The nanobody covers a mixed surface on the target, an SMI1/KNR4 family protein from Streptomyces: a partly greasy, partly acidic helical patch, the edge of a strand beside it, and a charged, proline-containing loop near the chain's end. All structures and outcomes here are computed, not measured: a variant counts as stronger or weaker according to how a structure prediction model rated its interface.

Target sequence: MSPTDHPQKHAARPSLHFPSTAAAIRAAIRPHRDALAAELDADPHTPALTPEEAAEEEALIARIEAGEGTPEVFVRCFSDKGTGWMKTATITAGIRIDDYLFEAATPVHFGPVRCRPTEKPHQTIKRHIWRVSRSRSMLVVEPDVSVVWYDDPRP

Starting binder sequence: QVQLAESGGGLVQAGGSLRLSCAASGRTDRISFLGWFRQAPGKERDFVAGIIVSDGSTYYADSVKGRFTITRDNYKNTLYLQMDSLKPEDTAVYYCKGEVRMGIKYLFKEVWGQGTLVTVSS

The two are predicted to dock like this:
């Protein structure tokens, strides 16, 4: 069974000790692609890559493995679609290369966290994800990895 | 490859309306997401509204819900943003963003338009 066959549990406590070294992110690109490709091959609604697309993808991954591209942690923040009181983030890591974004891991969820609907989601998430005297819920990112925050209400 | 071209920006008084257009051309069959973002001077670029192409689901920033409506004309490959009840805080350069799938869903290319300025005077 593919990793995407596991529904995200509502009560899950996602790991926020998300190891994010440039080397670890870079090393995870190909295994993550391979796992997702196996899932997509089983999905009859997803068109196969053309030979040109496959060659382009492989060339980009080879460049990533050779050290090109910018390692980043992506924190996509959003409010619940209804009231806006609950803020959530999906967190993953990847490599930005040329105009492309390669994910290195299945996104994990942080939250939900309650805050006023008028506060921007990333402000709320940033305050809570870094704010811990105990560190068990902190996002751990090494200095050579950028953290990119953006508000995008897509779940 | 995909190109996006925005139009429809301009000067409007508070309480007024404006309709932005984003024409998509090129390899549009791989577009998985189309949306609007905006950037006011000295501010971060913020999400405004977006459509997931596969199921037509729409999403809005809290600050524009009820005032802005995003729609897509599949025949013309054009994304629209109807902006009603405009406020001075809506003043920004509005950018169209496309996410273009390169086969596997985790791999996508971001495509941005040139931006169109919306100024809302009080």
């Amino acid at each position: 069974m593919s990793p995407t066959d596991h529904p995200q549990k509502h009560a899950a406590r996602p790991s926020l000790h998300f190891p994010s070294t440039a080397a670890a992110i870079r090393a995870a690109i190909r295994p993550h692609r391979d796992a997702l490709a196996a899932e997509l091959d089983a999905d009859p609604h997803t068109p196969a890559l053309t030979p040109e697309e496959a060659a382009e993808e492989e060339a980009l991954i080879a460049r990533i493995e050779a050290g090109e591209g910018t390692p980043e942690v992506f924190v996509r923040c959003f409010s619940d679609k209804g009231t806006g009181w609950m803020k959530t983030a999906t967190i993953t890591a990847g490599i930005r290369i040329d105009d492309y974004l390669f994910e290195a891991a299945t996104p994990v969820h942080f939250g939900p966290v309650r805050c006023r609907p008028t506060e921007k989601p990333h402000q709320t998430i940033k305050r809570h994800i870094w704010r811990v005297s105990r560190s068990r819920s902190m996002l751990v990112v090494e200095p050579d990895v950028s953290v990119v925050w953006y508000d995008d209400p897509r779940p | 490859q995909v190109q996006l071209a925005e139009s429809g920006g301009g000067l409007v008084q508070a309480g007024g309306s404006l309709r932005l257009s984003c024409a998509a051309s090129g390899r549009t069959d791989r577009i998985s997401f189309l949306g609007w973002f905006r950037q006011a001077p000295g501010k971060e670029r913020d999400f405004v509204a977006g459509i997931i192409v596969s199921d037509g689901s729409t999403y809005y920033a809290d600050s524009v819900k009820g005032r802005f409506t995003i729609t897509r004309d599949n025949y013309k490959n054009t994304l629209y943003l109807q902006m009603d009840s405009l406020k001075p805080e809506d003043t920004a350069v509005y950018y169209c963003k496309g996410e273009v799938r390169m086969g596997i869903k985790y791999l996508f290319k971001e495509v941005w338009g040139q931006g169109t300025l919306v100024t809302v005077s009080s």

Numbering runs sequentially along each chain, so the binder's numbers do not follow an antibody scheme. In the starting design, CDR3 did most of the work. Its I104, Y106 and L107 lay against target residues including R33, L36, E57 and F102, while F108 and E110 paired backbone to backbone with L101 and D99 of the target strand. CDR1 residues R27 and R30 formed salt bridges with E53. F33, I52 and Y59 rested on the target's terminal loop around R154. This design was the first reference.

The first mutant, Y59E/M102F, altered CDR2 and CDR3. Relative to the reference, it was predicted to make the interaction with the target weaker, so the reference stayed. Y59 had lain across P153, R154 and P155, and M102 against Y100; neither replacement could be placed with confidence. Loss of the broad tyrosine surface may have contributed, since glutamate offers much less to pack with.

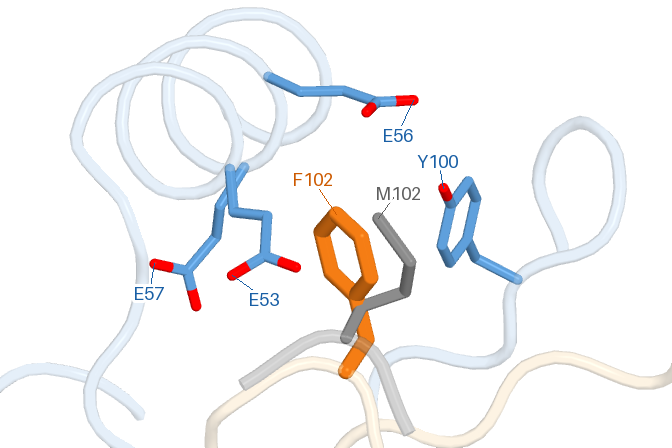
Close-up of M102F, with the old side chain gray, the new one orange, and target residues E53, E56, E57 and Y100 blue. In every panel, a dashed line is a polar contact in that particular model; a bond that most other predictions lack is treated as absent in the text.

The next mutant was R30L/Y59L. Introducing these changes into the binder decreased its predicted affinity for the target by a wide margin, and the reference was kept. R30 had paired with E53, and leucine cannot carry that charge. Y59 again gave up its aromatic ring over the P153 to P155 loop. The model settled on no reliable position for either leucine, and the two effects cannot be separated.

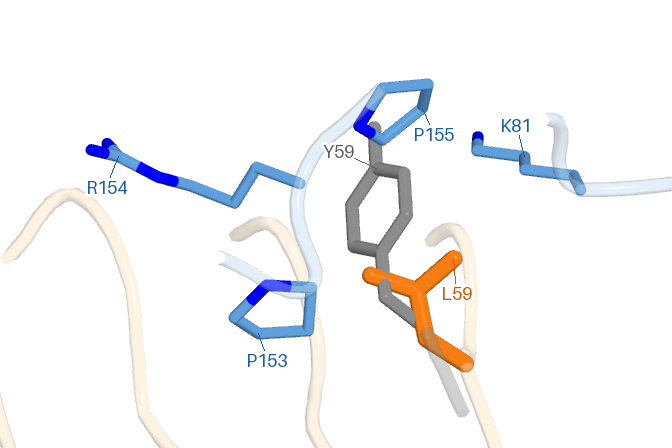
Close-up of Y59L beside target residues K81, P153, R154 and P155.

F33K/Y59H changed CDR1 and CDR2 together. In this mutant, the bond with the target was predicted to be weaker than in the reference, which therefore remained. F33 had packed on R154, where a lysine would bring a second positive charge; that is a plausible cost. Histidine is aromatic but smaller than the tyrosine it replaced. Neither new side chain was confidently positioned.

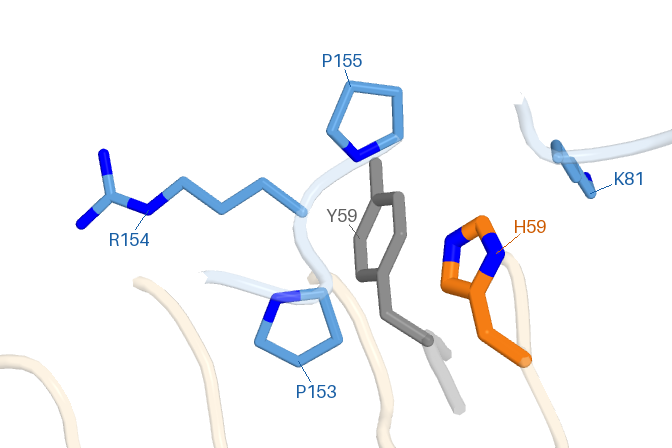
Close-up of Y59H beside target residues K81, P153, R154 and P155.

In Y106N/F108W, both changes fell in CDR3. The modeled complex suggested that they tightened binding to the target versus the reference, and the mutant became the new reference. Y106 had packed on L36 and E103. N106 touched H32, R33, L36, F102 and E103, and its side chain hydrogen-bonded to the backbone of E103 while its own backbone paired with the same residue. W108 kept the backbone pairing with L101 and added a hydrogen bond to E103. The added polar contacts fit the gain, though the pair does not show which change mattered more.

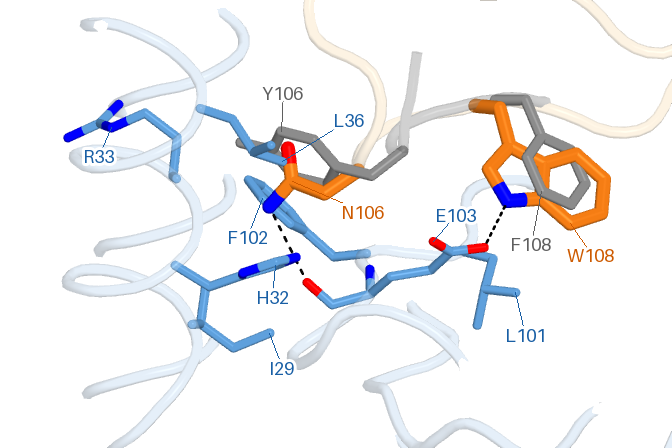
Close-up of Y106N and F108W beside target residues I29, H32, R33, L36, L101, F102 and E103.

M102K/N106Y put a lysine beside Y100 and returned position 106 to tyrosine. The outcome for engagement of the target was, by prediction, a large loss, and the reference stood. Tyrosine lacks the compact amide that had bonded to the E103 backbone, and lysine replaced an uncharged side chain with a charged one. Either could have hurt; neither was placed with confidence.

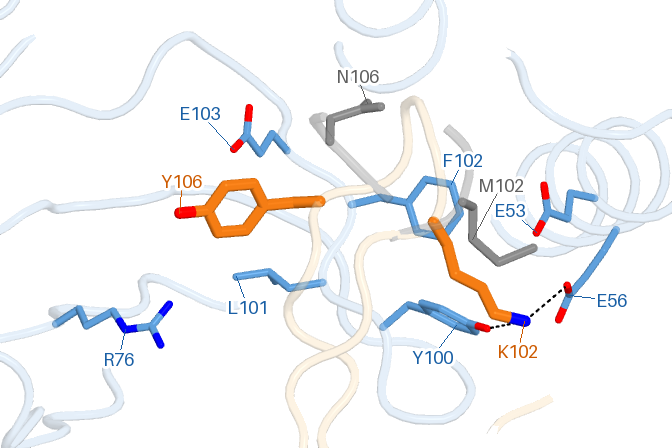
Close-up of N106Y and M102K beside target residues E53, E56, R76, Y100, L101, F102 and E103.

K97Y/L107H changed two more CDR3 residues. For this mutant, binding was expected to be far weaker than the reference's, so it was not carried forward. K97 had sat near the like-charged R154, while L107 was buried among E57, L60, Y100 and F102. Histidine is more polar than leucine and probably suits that greasy pocket less well. The model was unsure where both new side chains belonged.

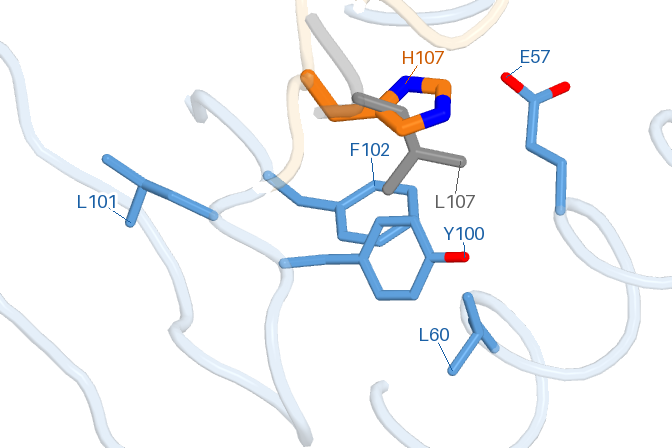
Close-up of L107H beside target residues E57, L60, Y100, L101 and F102.

F33E/N106V joined a CDR1 change to a CDR3 one. Relative to the reference, it was predicted to make the interaction with the target weaker, and the reference was retained. The binder shifted: E33 and E99 formed salt bridges with R76, but R27 lost E53, and F47 and I52 lost packing on D152 and R154. V106 kept its backbone pairing with E103 but, having no polar group, lost the side-chain hydrogen bond, a likely part of the cost.

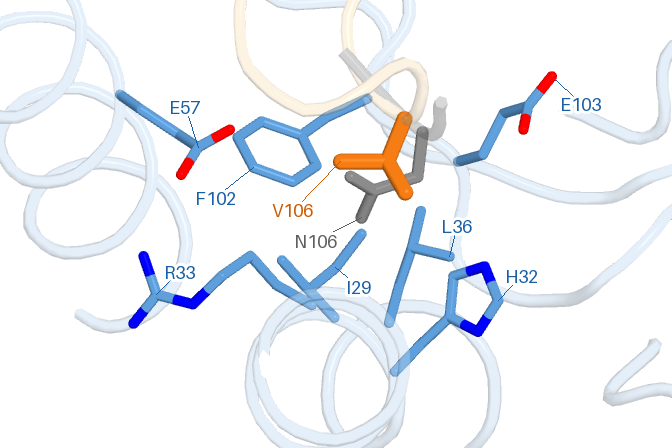
Close-up of N106V beside target residues I29, H32, R33, L36, E57, F102 and E103.

Y59Q/K109I came next. Introducing these changes into the binder sharply decreased its predicted affinity for the target, leaving the reference in place. Q59 hydrogen-bonded to the backbone of P153 and R154 but lost tyrosine's packing on K81 and P155. I109 still lay on D99 and Y100, without lysine's charge near the acidic D99. These contacts do not fully explain so large a drop, particularly as R27 and E99 gained salt bridges elsewhere.

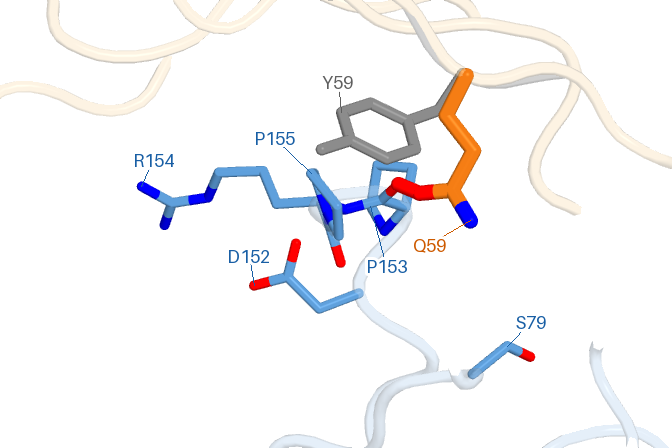
Close-up of Y59Q, with the old binder laid onto the new pose, beside target residues S79, D152, P153, R154 and P155.

G103F/K105Y added two aromatic rings to CDR3. In this mutant, the bond with the target was predicted to be much weaker than in the reference, which was kept. G103 had made only light contact with T46, P47 and L49, and K105 had packed on L36. A large ring in place of glycine may simply be too bulky for this close-fitting stretch. Neither ring was modeled with confidence.

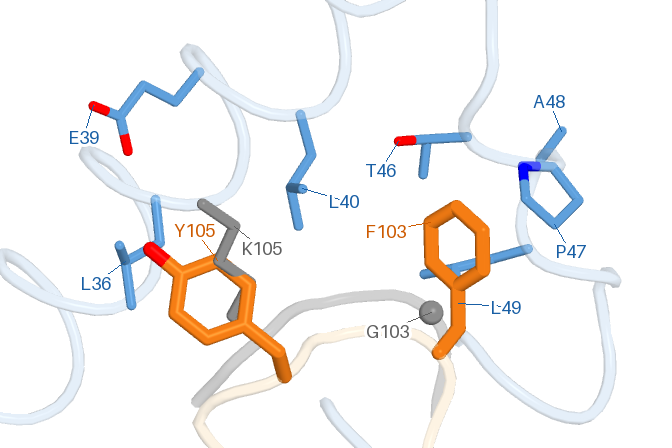
Close-up of K105Y and G103F beside target residues L36, E39, L40, T46, P47, A48 and L49.

R27I/E110Q removed one charge from CDR1 and one from CDR3. The modeled complex suggested that, versus the reference, it tightened binding to the target, and it became the new reference. I27 made no steady contact, so the R27 salt bridge with E53 was gone, though R30 still held E53. Q110 gave up a salt bridge with R96 but kept its backbone pairing with D99 and packed on it. Removing a negative charge beside D99 may have helped; the two changes were not tested apart.

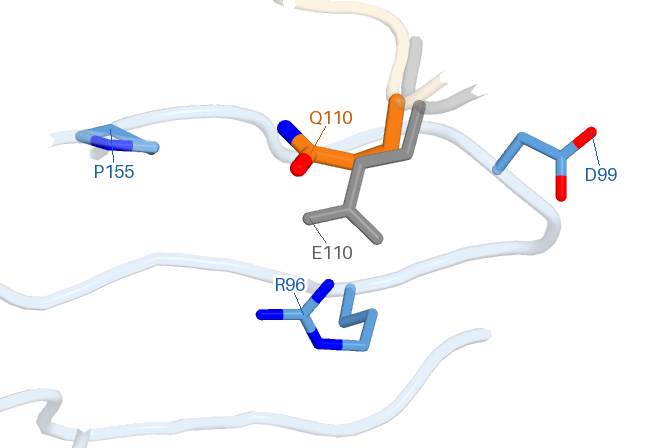
Close-up of E110Q beside target residues R96, D99 and P155.

T58H/K109E touched CDR2 and CDR3. The outcome for engagement of the target was, by prediction, a heavy loss, and the reference remained. T58 had only grazed K81. K109 had packed on D99 and Y100, and glutamate there would set a negative charge against D99, a probable source of repulsion. Both replacements lacked a dependable position.

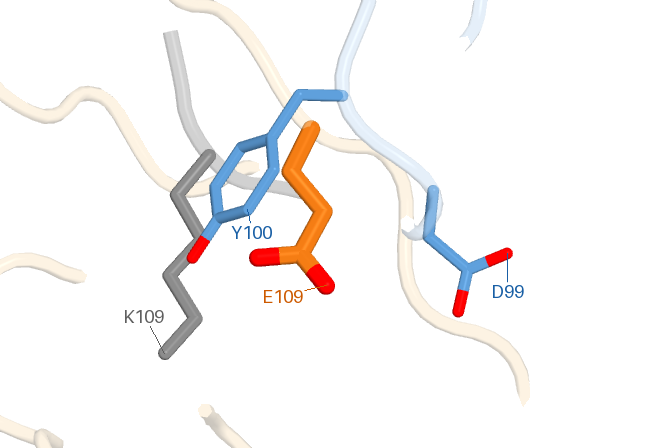
Close-up of K109E beside target residues D99 and Y100.

N106I/K109L replaced two polar CDR3 side chains with greasy ones. For this mutant, binding was expected to be far weaker than the reference's, so the reference did not change. Isoleucine cannot make the side-chain hydrogen bond N106 gave the backbone of E103, and leucine has no charge to offer D99. Either loss could matter, and neither side chain was confidently located.

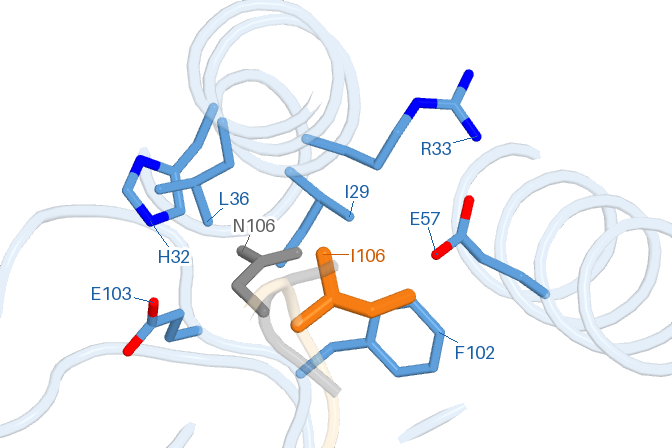
Close-up of N106I beside target residues I29, H32, R33, L36, E57, F102 and E103.

R30V/K109Y followed. Relative to the reference, it was predicted to make the interaction with the target neither clearly stronger nor clearly weaker, and the reference was kept. V30 lost the salt bridge with E53 and found no steady partner, while Y109 stayed on Y100. The binder also shifted, with E44 gaining a salt bridge to K120 as F37 and F47 left D152. Gains and losses may have balanced.

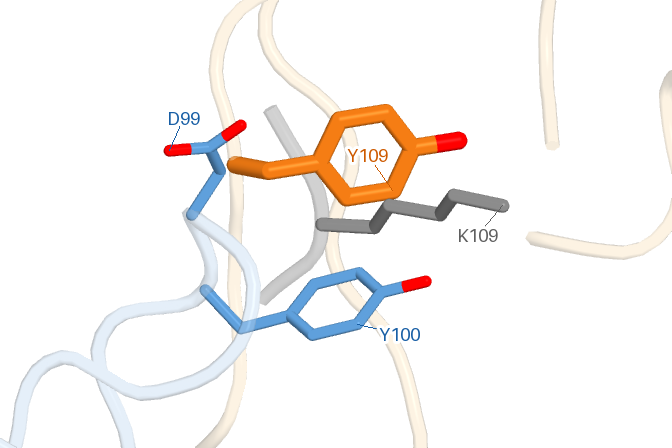
Close-up of K109Y beside target residues D99 and Y100.

E99Q/N106T made two polar substitutions in CDR3. Introducing them into the binder increased its predicted affinity for the target, and the mutant became the reference. E99 had scarcely met R154 and P155; Q99 packed on R154 and hydrogen-bonded to it and to the backbone of P155. T106 preserved both the backbone pairing and the side-chain hydrogen bond to E103's backbone. The new Q99 contacts fit the gain, but the pair leaves credit shared.

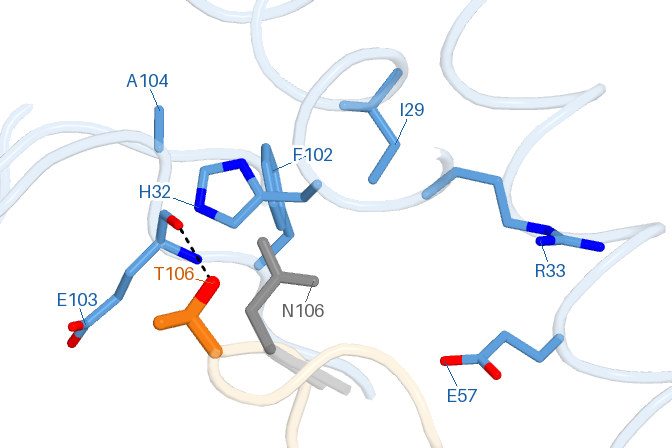
Close-up of N106T beside target residues I29, H32, R33, E57, F102, E103 and A104.

I52Y/G103T altered CDR2 and CDR3. In this mutant, the bond with the target was predicted to be far weaker than in the reference, which stayed. I52 had packed on R154, and G103 had hydrogen-bonded through its backbone to E57. Both replacements are bulkier, which may disturb these close contacts; neither was placed reliably.

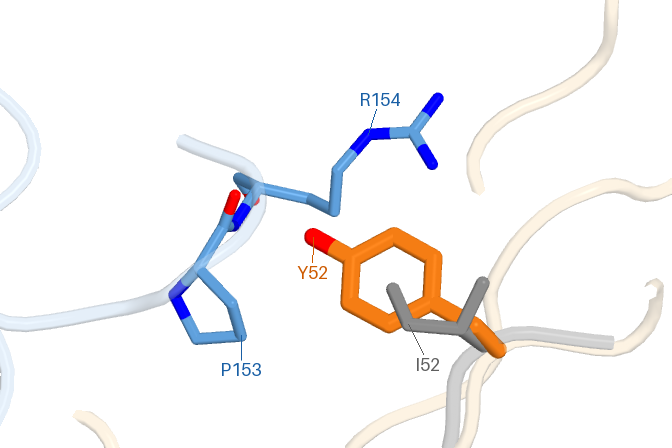
Close-up of I52Y, with the variant laid onto the earlier design's pose, beside target residues P153 and R154.

The best design overall was therefore the E99Q/N106T mutant, which also carried R27I, F108W and E110Q. Its binding was predicted to be far stronger than the starting design's.

Final binder sequence: QVQLAESGGGLVQAGGSLRLSCAASGITDRISFLGWFRQAPGKERDFVAGIIVSDGSTYYADSVKGRFTITRDNYKNTLYLQMDSLKPEDTAVYYCKGQVRMGIKTLWKQVWGQGTLVTVSS

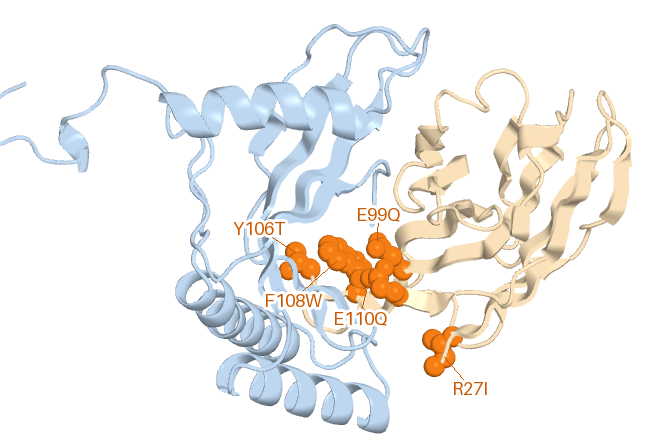
The whole final complex, with the target pale blue, the binder pale orange, and the side chains that differ from the start shown as orange spheres.

For this target, the predictions favor a CDR3 that pairs with the D99 to E103 strand and fills the neighboring helical patch. Position 106 wants a small polar side chain: asparagine and threonine, which reach the E103 backbone, appeared in improved designs, while tyrosine, valine and isoleucine appeared in weakened ones. Greasy residues suit 104 and 107, among F102, L60 and their neighbors, and tryptophan is favored at 108. Glycine is best kept at 103, where both larger replacements came with large losses.

On the terminal loop, Y59 should stay, as all four replacements accompanied losses, and F33 and I52 are best left to pack on R154. Glutamine looks suitable at 99, near R154 and P155, and at 110, beside D99. At 109, lysine or perhaps tyrosine is favored over glutamate, isoleucine or leucine. R30 offers E53 a salt bridge, though one pair without it held level; R27 seems dispensable. Because every change was tested alongside another, these preferences remain provisional. What to avoid is clearer in outline: bulk at 103, acid beside D99, and purely greasy side chains at 106.